Mutations in a minibinder against Immunity protein 50 from Bacteroidales

Target sequence: MWSIIDGKEKVEKLYNGILPDLESIYIHEFTIITGEDIELDIRFDIKDMPKDMPSKWIERKINTVQFVFGFLSVKFIEFNIDEDFKKECILKSEKIAIDKNKITIISSEGKVELSFLSKWSYIKSMSGYQQD

Starting binder sequence: NLKIKENAKNLYLKVDKAPDGEDIEIRHKIGDLRIKVTFKKDKKGRDIIRIRLFDEGEEDDDDDDN

In silico complex, binder last:
């Protein structure tokens, strides 16, 4: 997944050169923006904390990292939220061609819940917060 | 374009145009999920569709429980 994400260097720095896996993400929100092209933002959490957390994060007892990934020039293949959908998902990607990546969200049961093509993927935001 | 279809068991998105002209909020429940869908336009006239997902123990920013 990280291989197609522009701006991952900030995450690498936070995680001391070892990017967290995206095999267990908690999705909160999809934002779809229509215009000349379709854009998609996915807002999700991970519980995998950096080993050497910033002192501000330790002081504030941060235990969760939230990302917003932005995807440009999106073409949906499948978008169906059904009764089997769980917020805890697996986020995967595959480079199909230059300027074309396939992104897939897979349920814990192995069902593909969302898939789409995208030309460009990037980190819109990364933040820490405390979740009980 | 984006088109949303829903029933008791599914929220299905087809790439089609969002509903015309108004800020709209739809609340729906599928299995264990509560789903809040909002439609609005930005300053440039682009449709913005937000689909927020809530597990049984989660609260959102508003009181959508009844």
């Amino acid at each position: 997944m990280w291989s197609i994400i522009d701006g991952k260097e900030k995450v690498e720095k936070l995680y001391n050169g070892i990017l967290p896996d995206l095999e267990s993400i908690y999705i909160h929100e999809f934002t779809i923006i229509t215009g000349e092209d379709i854009e998609l933002d996915i807002r999700f959490d991970i519980k995998d904390m950096p080993k050497d957390m910033p002192s501000k994060w330790i002081e504030r007892k941060i235990n969760t990292v939230q990302f917003v990934f932005g995807f440009l020039s999106v073409k949906f293949i499948e978008f169906n939220i059904d009764e089997d959908f769980k917020k805890e998902c697996i986020l995967k990607s595959e480079k199909i061609a230059i300027d074309k990546n396939k992104i897939t969200i897979i349920s814990s049961e192995g069902k593909v819940e969302l898939s789409f093509l995208s030309k460009w993927s990037y980190i819109k935001s990364m933040s820490g917060y405390q979740q009980d | 374009n984006l088109k949303i279809k829903e029933n008791a068991k599914n929220l299905y998105l087809k790439v089609d145009k969002a509903p015309d002209g108004e800020d709209i909020e739809i609340r729906h429940k599928i299995g264990d999920l509560r789903i809040k869908v909002t439609f609005k336009k930005d300053k440039k006239g682009r449709d913005i569709i937000r689909i927020r997902l809530f597990d049984e123990g989660e609260e959102d920013d508003d009181d959508d429980d009844n």

Nothing here was measured: all structures and effects on binding are computed predictions.

1. The first trial made K9->E and E58->K in the starting binder. K9 had shared a backbone hydrogen bond with target E83, and E58 a salt bridge with target K87. Predicted binding was unchanged, and the starting design was kept. Both interactions disappeared, suggesting that neither was essential.

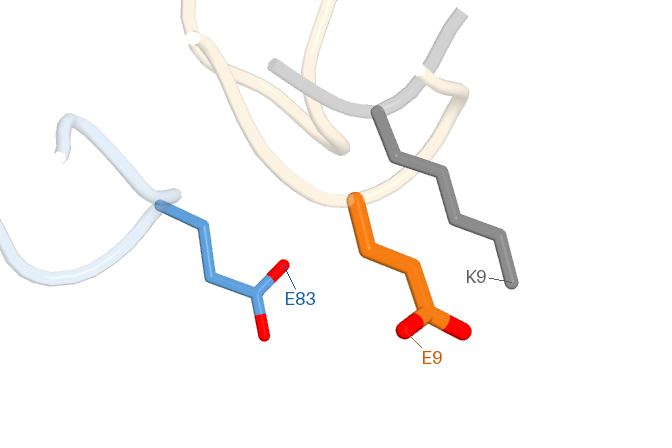
Binder K9->E beside target E83, with the old side chain gray, the new one orange and the target blue. Only one of the repeated predictions is pictured each time, with dashes for its possible hydrogen bonds; the text goes by what most predictions agree on, which may be fewer bonds.

2. L2->I and P19->K altered strand and loop residues of the binder that had no lasting target contact. The pair was predicted to be tolerated and was not retained. I2 gained a backbone hydrogen bond to target I81, without evident benefit, while K19 made no stable contact.

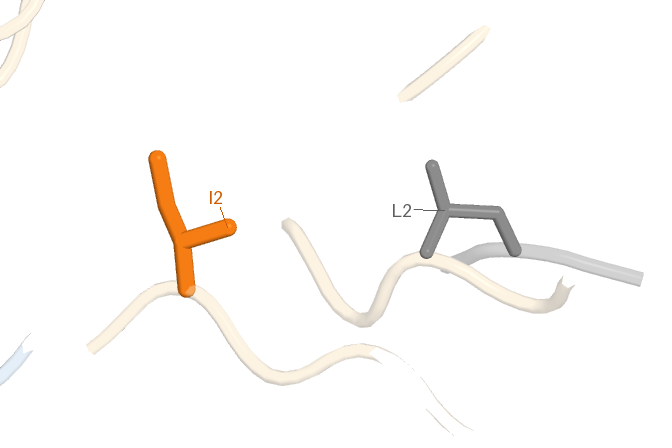
Binder L2->I, with the old binder overlaid on the new pose and no target residue near enough to draw.

3. N10->S changed a binder residue that grazed target N80, I81 and D82, and L33->I one that rested against target K87. The prediction stayed level, and neither was kept. S10 lay against target D82, and I33 preserved the K87 contact, plausibly because isoleucine resembles leucine.

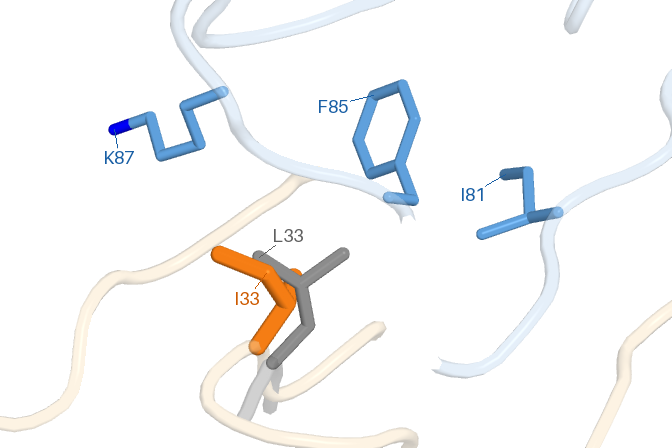
Binder L33->I with target I81, F85 and K87.

4. N10->G removed the same lightly engaged side chain, while D47->N neutralized a binder residue hydrogen-bonded through its backbone to target T34. The modelled interface held steady, and the pair was set aside. N47 kept the backbone bonds, which probably needed no charge, and added a side-chain bond to T34.

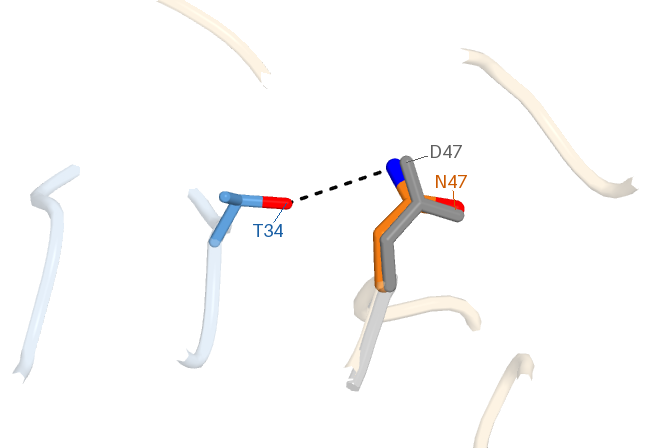
Binder D47->N beside target T34.

5. N10->I was combined with L53->Y. Binder L53 had touched target F85 and K87 and paired with the backbone of target H28. The predicted effect was strongly negative, and both were discarded. The binder could not be placed reliably, so contacts could not explain the result or single out either mutation.

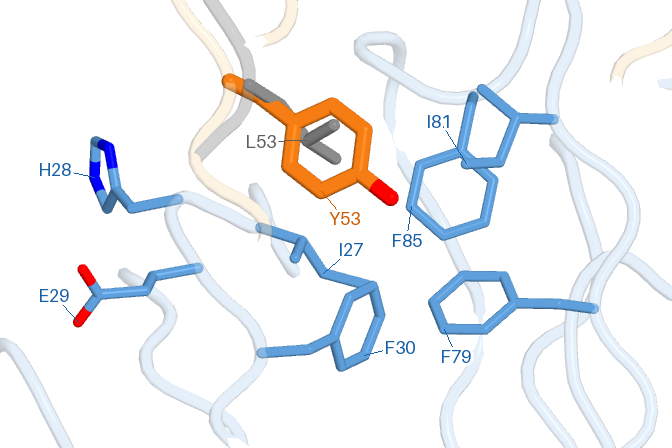
Binder L53->Y with target residues including I27, F30, I81 and F85.

6. V15->Y enlarged a binder residue that brushed target F76, and R46->H replaced one lying along target I33, T34 and G35. Predicted binding was unchanged, so neither was adopted. Y15 reached target I32, T34, I38 and I77, bonding to the I77 backbone, while H46 lost I33. Gain and loss may have cancelled.

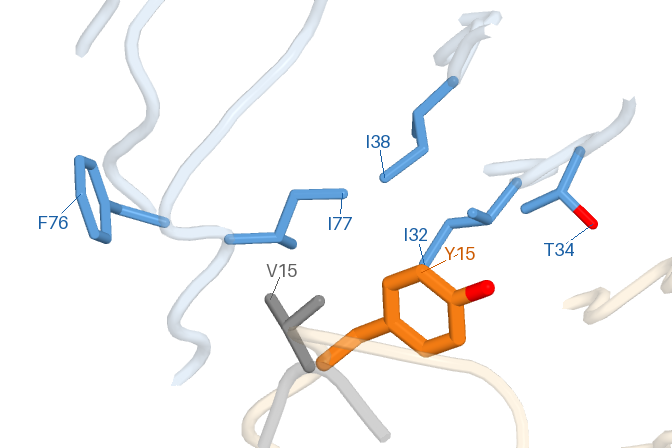
Binder V15->Y among target I32, T34, I38, F76 and I77.

7. K9->N and P19->V changed two binder loop residues, the first backbone-bonded to target E83 and the second without a lasting partner. The design came out ahead in the prediction and became the best design so far. N9 kept the bond, V19 remained unengaged, and binder K14 now touched target E78. These small differences did not clearly explain the gain.

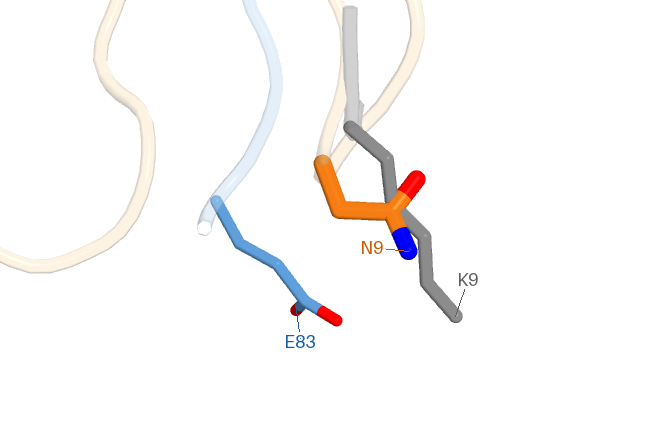
Binder K9->N beside target E83.

8. L53->Q and D55->W were made in this new background. Binder L53 had contacted target I27, F85 and K87, while D55 had hydrogen-bonded to target Y26 and touched K87. The modelled interface deteriorated, and the pair was dropped. Q53 kept only its backbone bond to target H28, and W55 lay over target F85, K86 and K87 without the Y26 bond. Lost hydrophobic contact at 53 or added bulk at 55 could have been responsible.

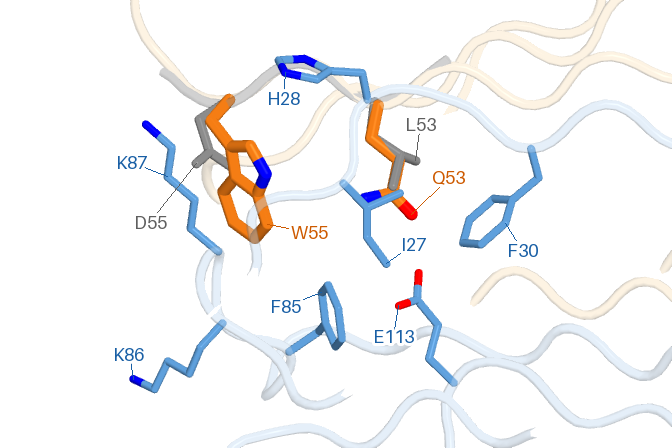
Binder L53->Q and D55->W with target residues including I27, F85, K86 and K87.

9. K14->H and D55->Y replaced binder residues that touched target E78 and target Y26 and K87, respectively. Predicted binding was reduced, and neither was kept. H14 hydrogen-bonded to E78 and the backbone of target I77, while Y55 traded the Y26 bond for one to the K87 backbone. The contacts offered no clear explanation, although a large ring at 55 again accompanied a decline.

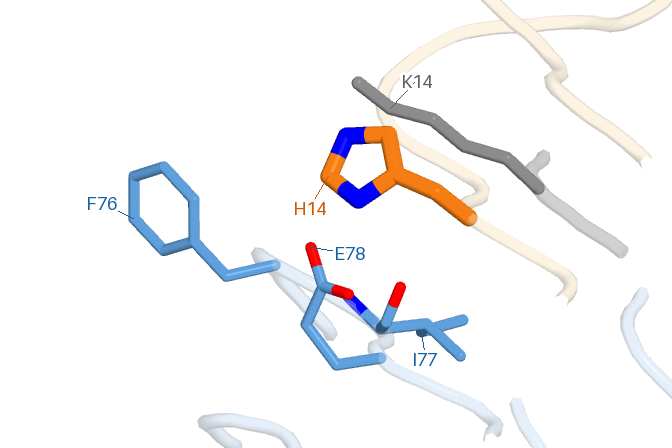
Binder K14->H with target F76, I77 and E78.

10. D47->N and D55->A removed binder carboxylates that had hydrogen-bonded to target T34 and Y26, respectively. The pair was predicted to be tolerated but was not carried forward. N47 retained backbone bonding to T34, and A55 only skimmed target Y26 and K87, so the aspartate at 55 appeared dispensable.

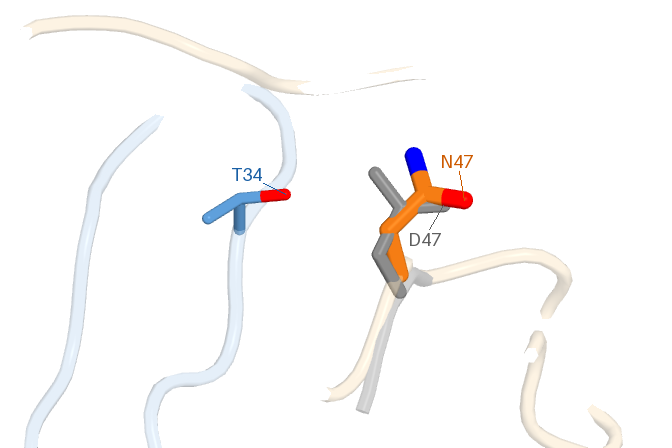
Binder D47->N next to target T34.

11. L13->I was paired with D47->N. Binder L13 had met target F79 through both backbone and side chain, as D47 had met target T34. Predicted binding was improved, making this the best design so far. I13 reproduced the leucine's contacts, and N47 kept only its backbone pairing. Isoleucine's preference for strands may have helped, since D47->N had accompanied no gain before, but neither mutation was tested alone.

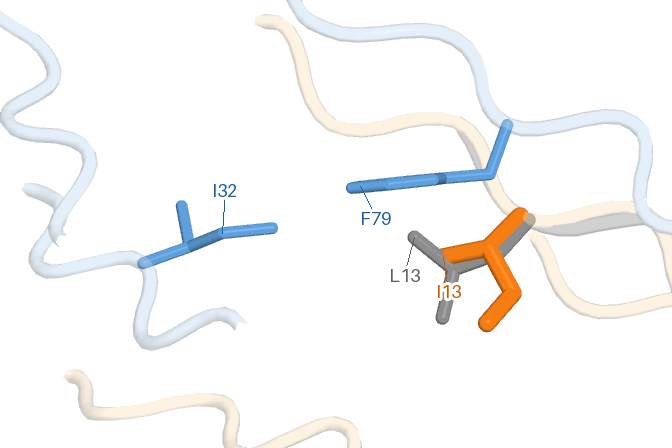
Binder L13->I with target I32 and F79.

12. I51->V shortened a binder side chain touching target F30 and F79, and L53->F enlarged one touching target F85 and K87. The predicted effect was neutral, and the pair was not retained. V51 kept its partners, while F53 also reached target I27, F30 and I81. This hydrophobic patch apparently had room for a nonpolar ring, at least beside the smaller valine.

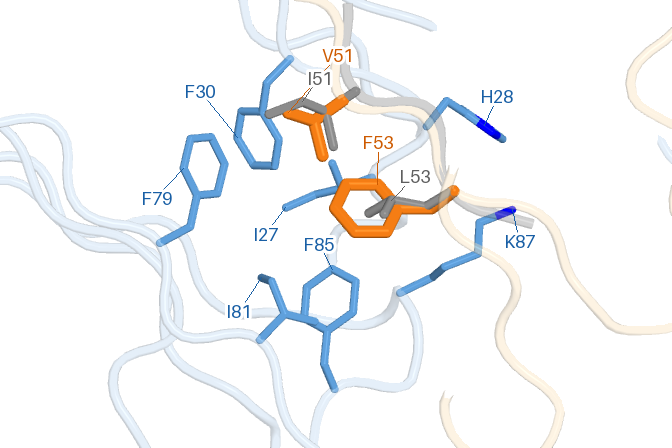
Binder L53->F and I51->V with target residues including I27, F30, F79, I81 and F85.

13. N10->P and L33->K were tried together. In the best design so far, binder N10 hydrogen-bonded to target N80 and I81, and L33 leaned on target F85 and K87. The variant came out far behind in the prediction and was rejected. P10 merely touched target D82, and K33 moved to target K86. Proline, lacking a backbone NH, may have disturbed the strand, or the added positive charge may have been repelled by the target lysines.

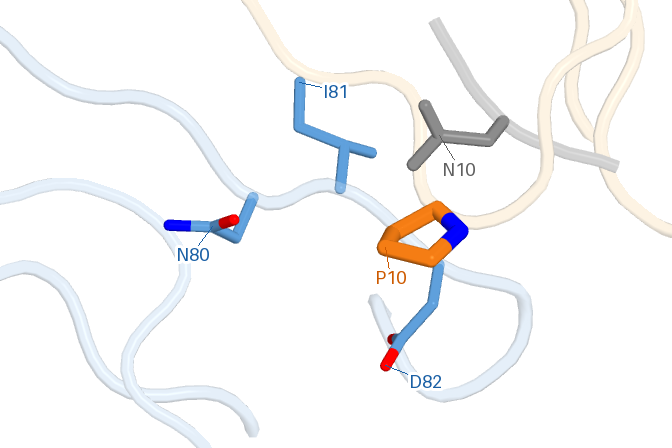
Binder N10->P with target N80, I81 and D82.

14. Y12->V removed a binder ring that touched and hydrogen-bonded to target E78, while F54->Y altered one that grazed target K87. Predicted binding was unchanged, and neither was kept. Both new residues made only glancing contact. Binder K14 settled against E78, perhaps compensating for the tyrosine.

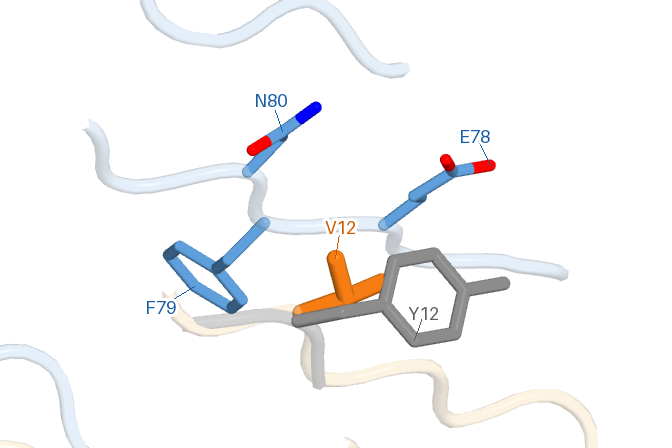
Binder Y12->V with target E78, F79 and N80.

15. V15->A and D16->L changed neighbours on a binder strand. V15 had touched target I32 and paired with the backbone of target I77, and D16 had rested on target F76. The combination was predicted to be severely damaging and was discarded. Neither new residue held a contact, the binder shifted, and its N10 and L11 lost their hydrogen bonds to the target. Alanine may have been too small to anchor the strand, though D16->L could also have contributed.

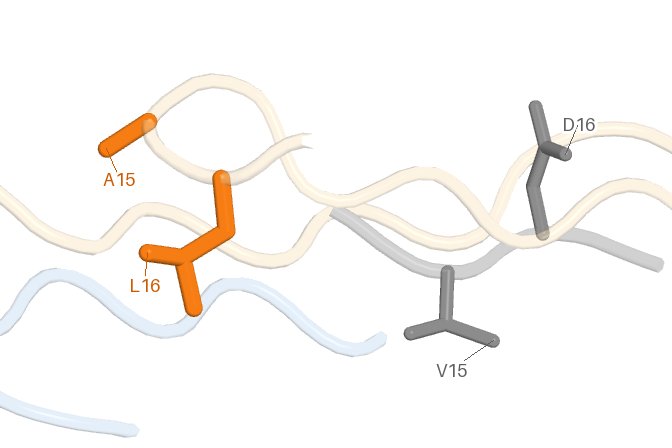
Binder V15->A and D16->L, with the old binder overlaid on the new pose and no target residue within drawing range.

16. N9->K and I48->V altered binder residues in faint contact with target I81 to E83 and target T31 and I32, respectively. The prediction stayed level, and the pair was set aside. K9 formed a salt bridge with E83, and V48 met target I33. Such a bridge may add little when water competes for the charges.

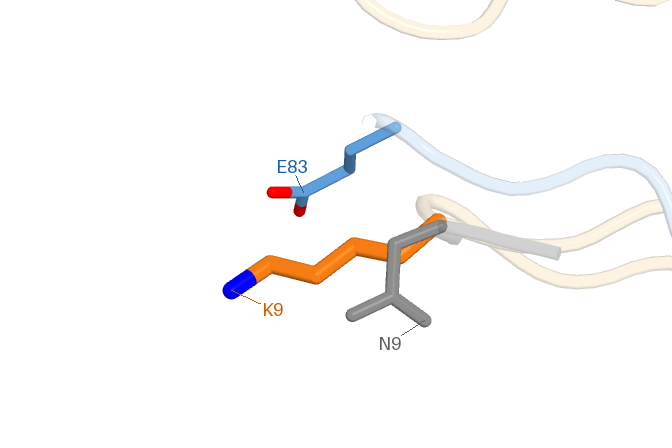
Binder N9->K beside target E83.

17. L11->E replaced a binder residue backbone-paired with target I81, and F54->V one that brushed target K87. The modelled interface deteriorated sharply, and both were rejected. The binder shifted, neither new residue held a contact, and binder N10 and Y12 lost their hydrogen bonds to the target. Since neither old side chain had much target contact, one or both may have supported the binder's own fold.

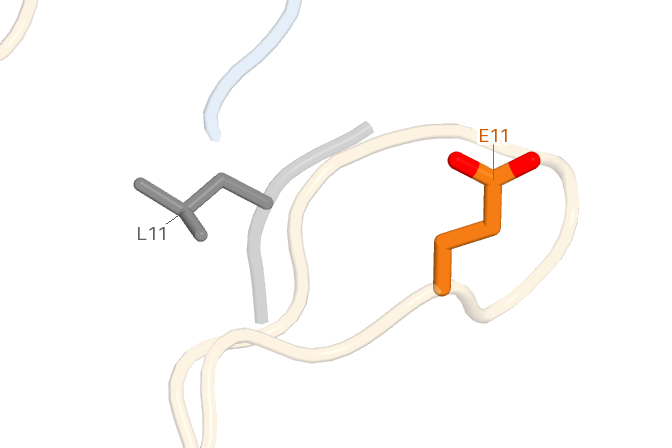
Binder L11->E, with the old binder overlaid on the new pose and no target residue close enough to show.

The best design overall came from trial 11 and carried K9->N, L13->I, P19->V and D47->N. It came out far ahead of the start in the prediction, with a confidently modelled interface.

Final binder sequence: NLKIKENANNLYIKVDKAVDGEDIEIRHKIGDLRIKVTFKKDKKGRNIIRIRLFDEGEEDDDDDDN

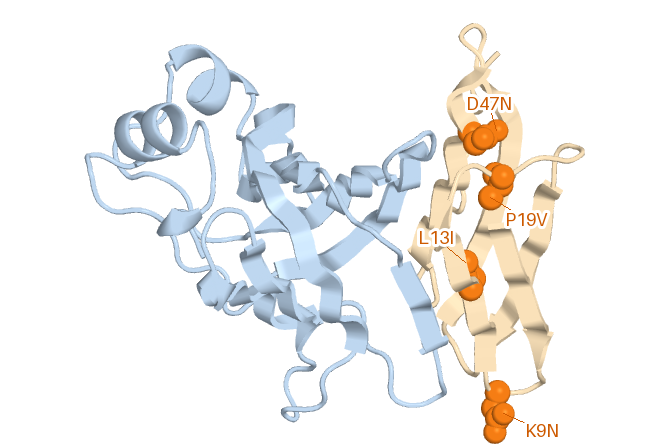
The final complex, with the target pale blue, the binder pale orange and side chains that differ from the start as orange spheres.

Taken together, the predictions favored a binder that paired its strands with two target strands. Binder L11, I13 and V15 bonded to the backbones of target I81, F79 and I77, while binder N47, I49, I51 and L53 did so with target T34, I32, F30 and H28. Branched hydrophobic side chains at binder 13, 15, 49 and 51 covered target F30, I32 and F79, and binder I30 and I35 covered target I81. Near target F85 and K87, binder position 53 accepted leucine or phenylalanine, and 33 leucine or isoleucine. Binder R50 formed a salt bridge with target E29 but was never varied, whereas polar side-chain contacts at binder 9, 12, 47, 55 and 58 seemed optional.

Because mutations came in pairs, the warnings remained inferences. The predictions disfavored binders with glutamine or tyrosine at 53, large rings at 55, lysine at 33, or proline or isoleucine at 10. They also argued against V15->A with D16->L and L11->E with F54->V, both of which disrupted the strand pairing along target I77 to I81.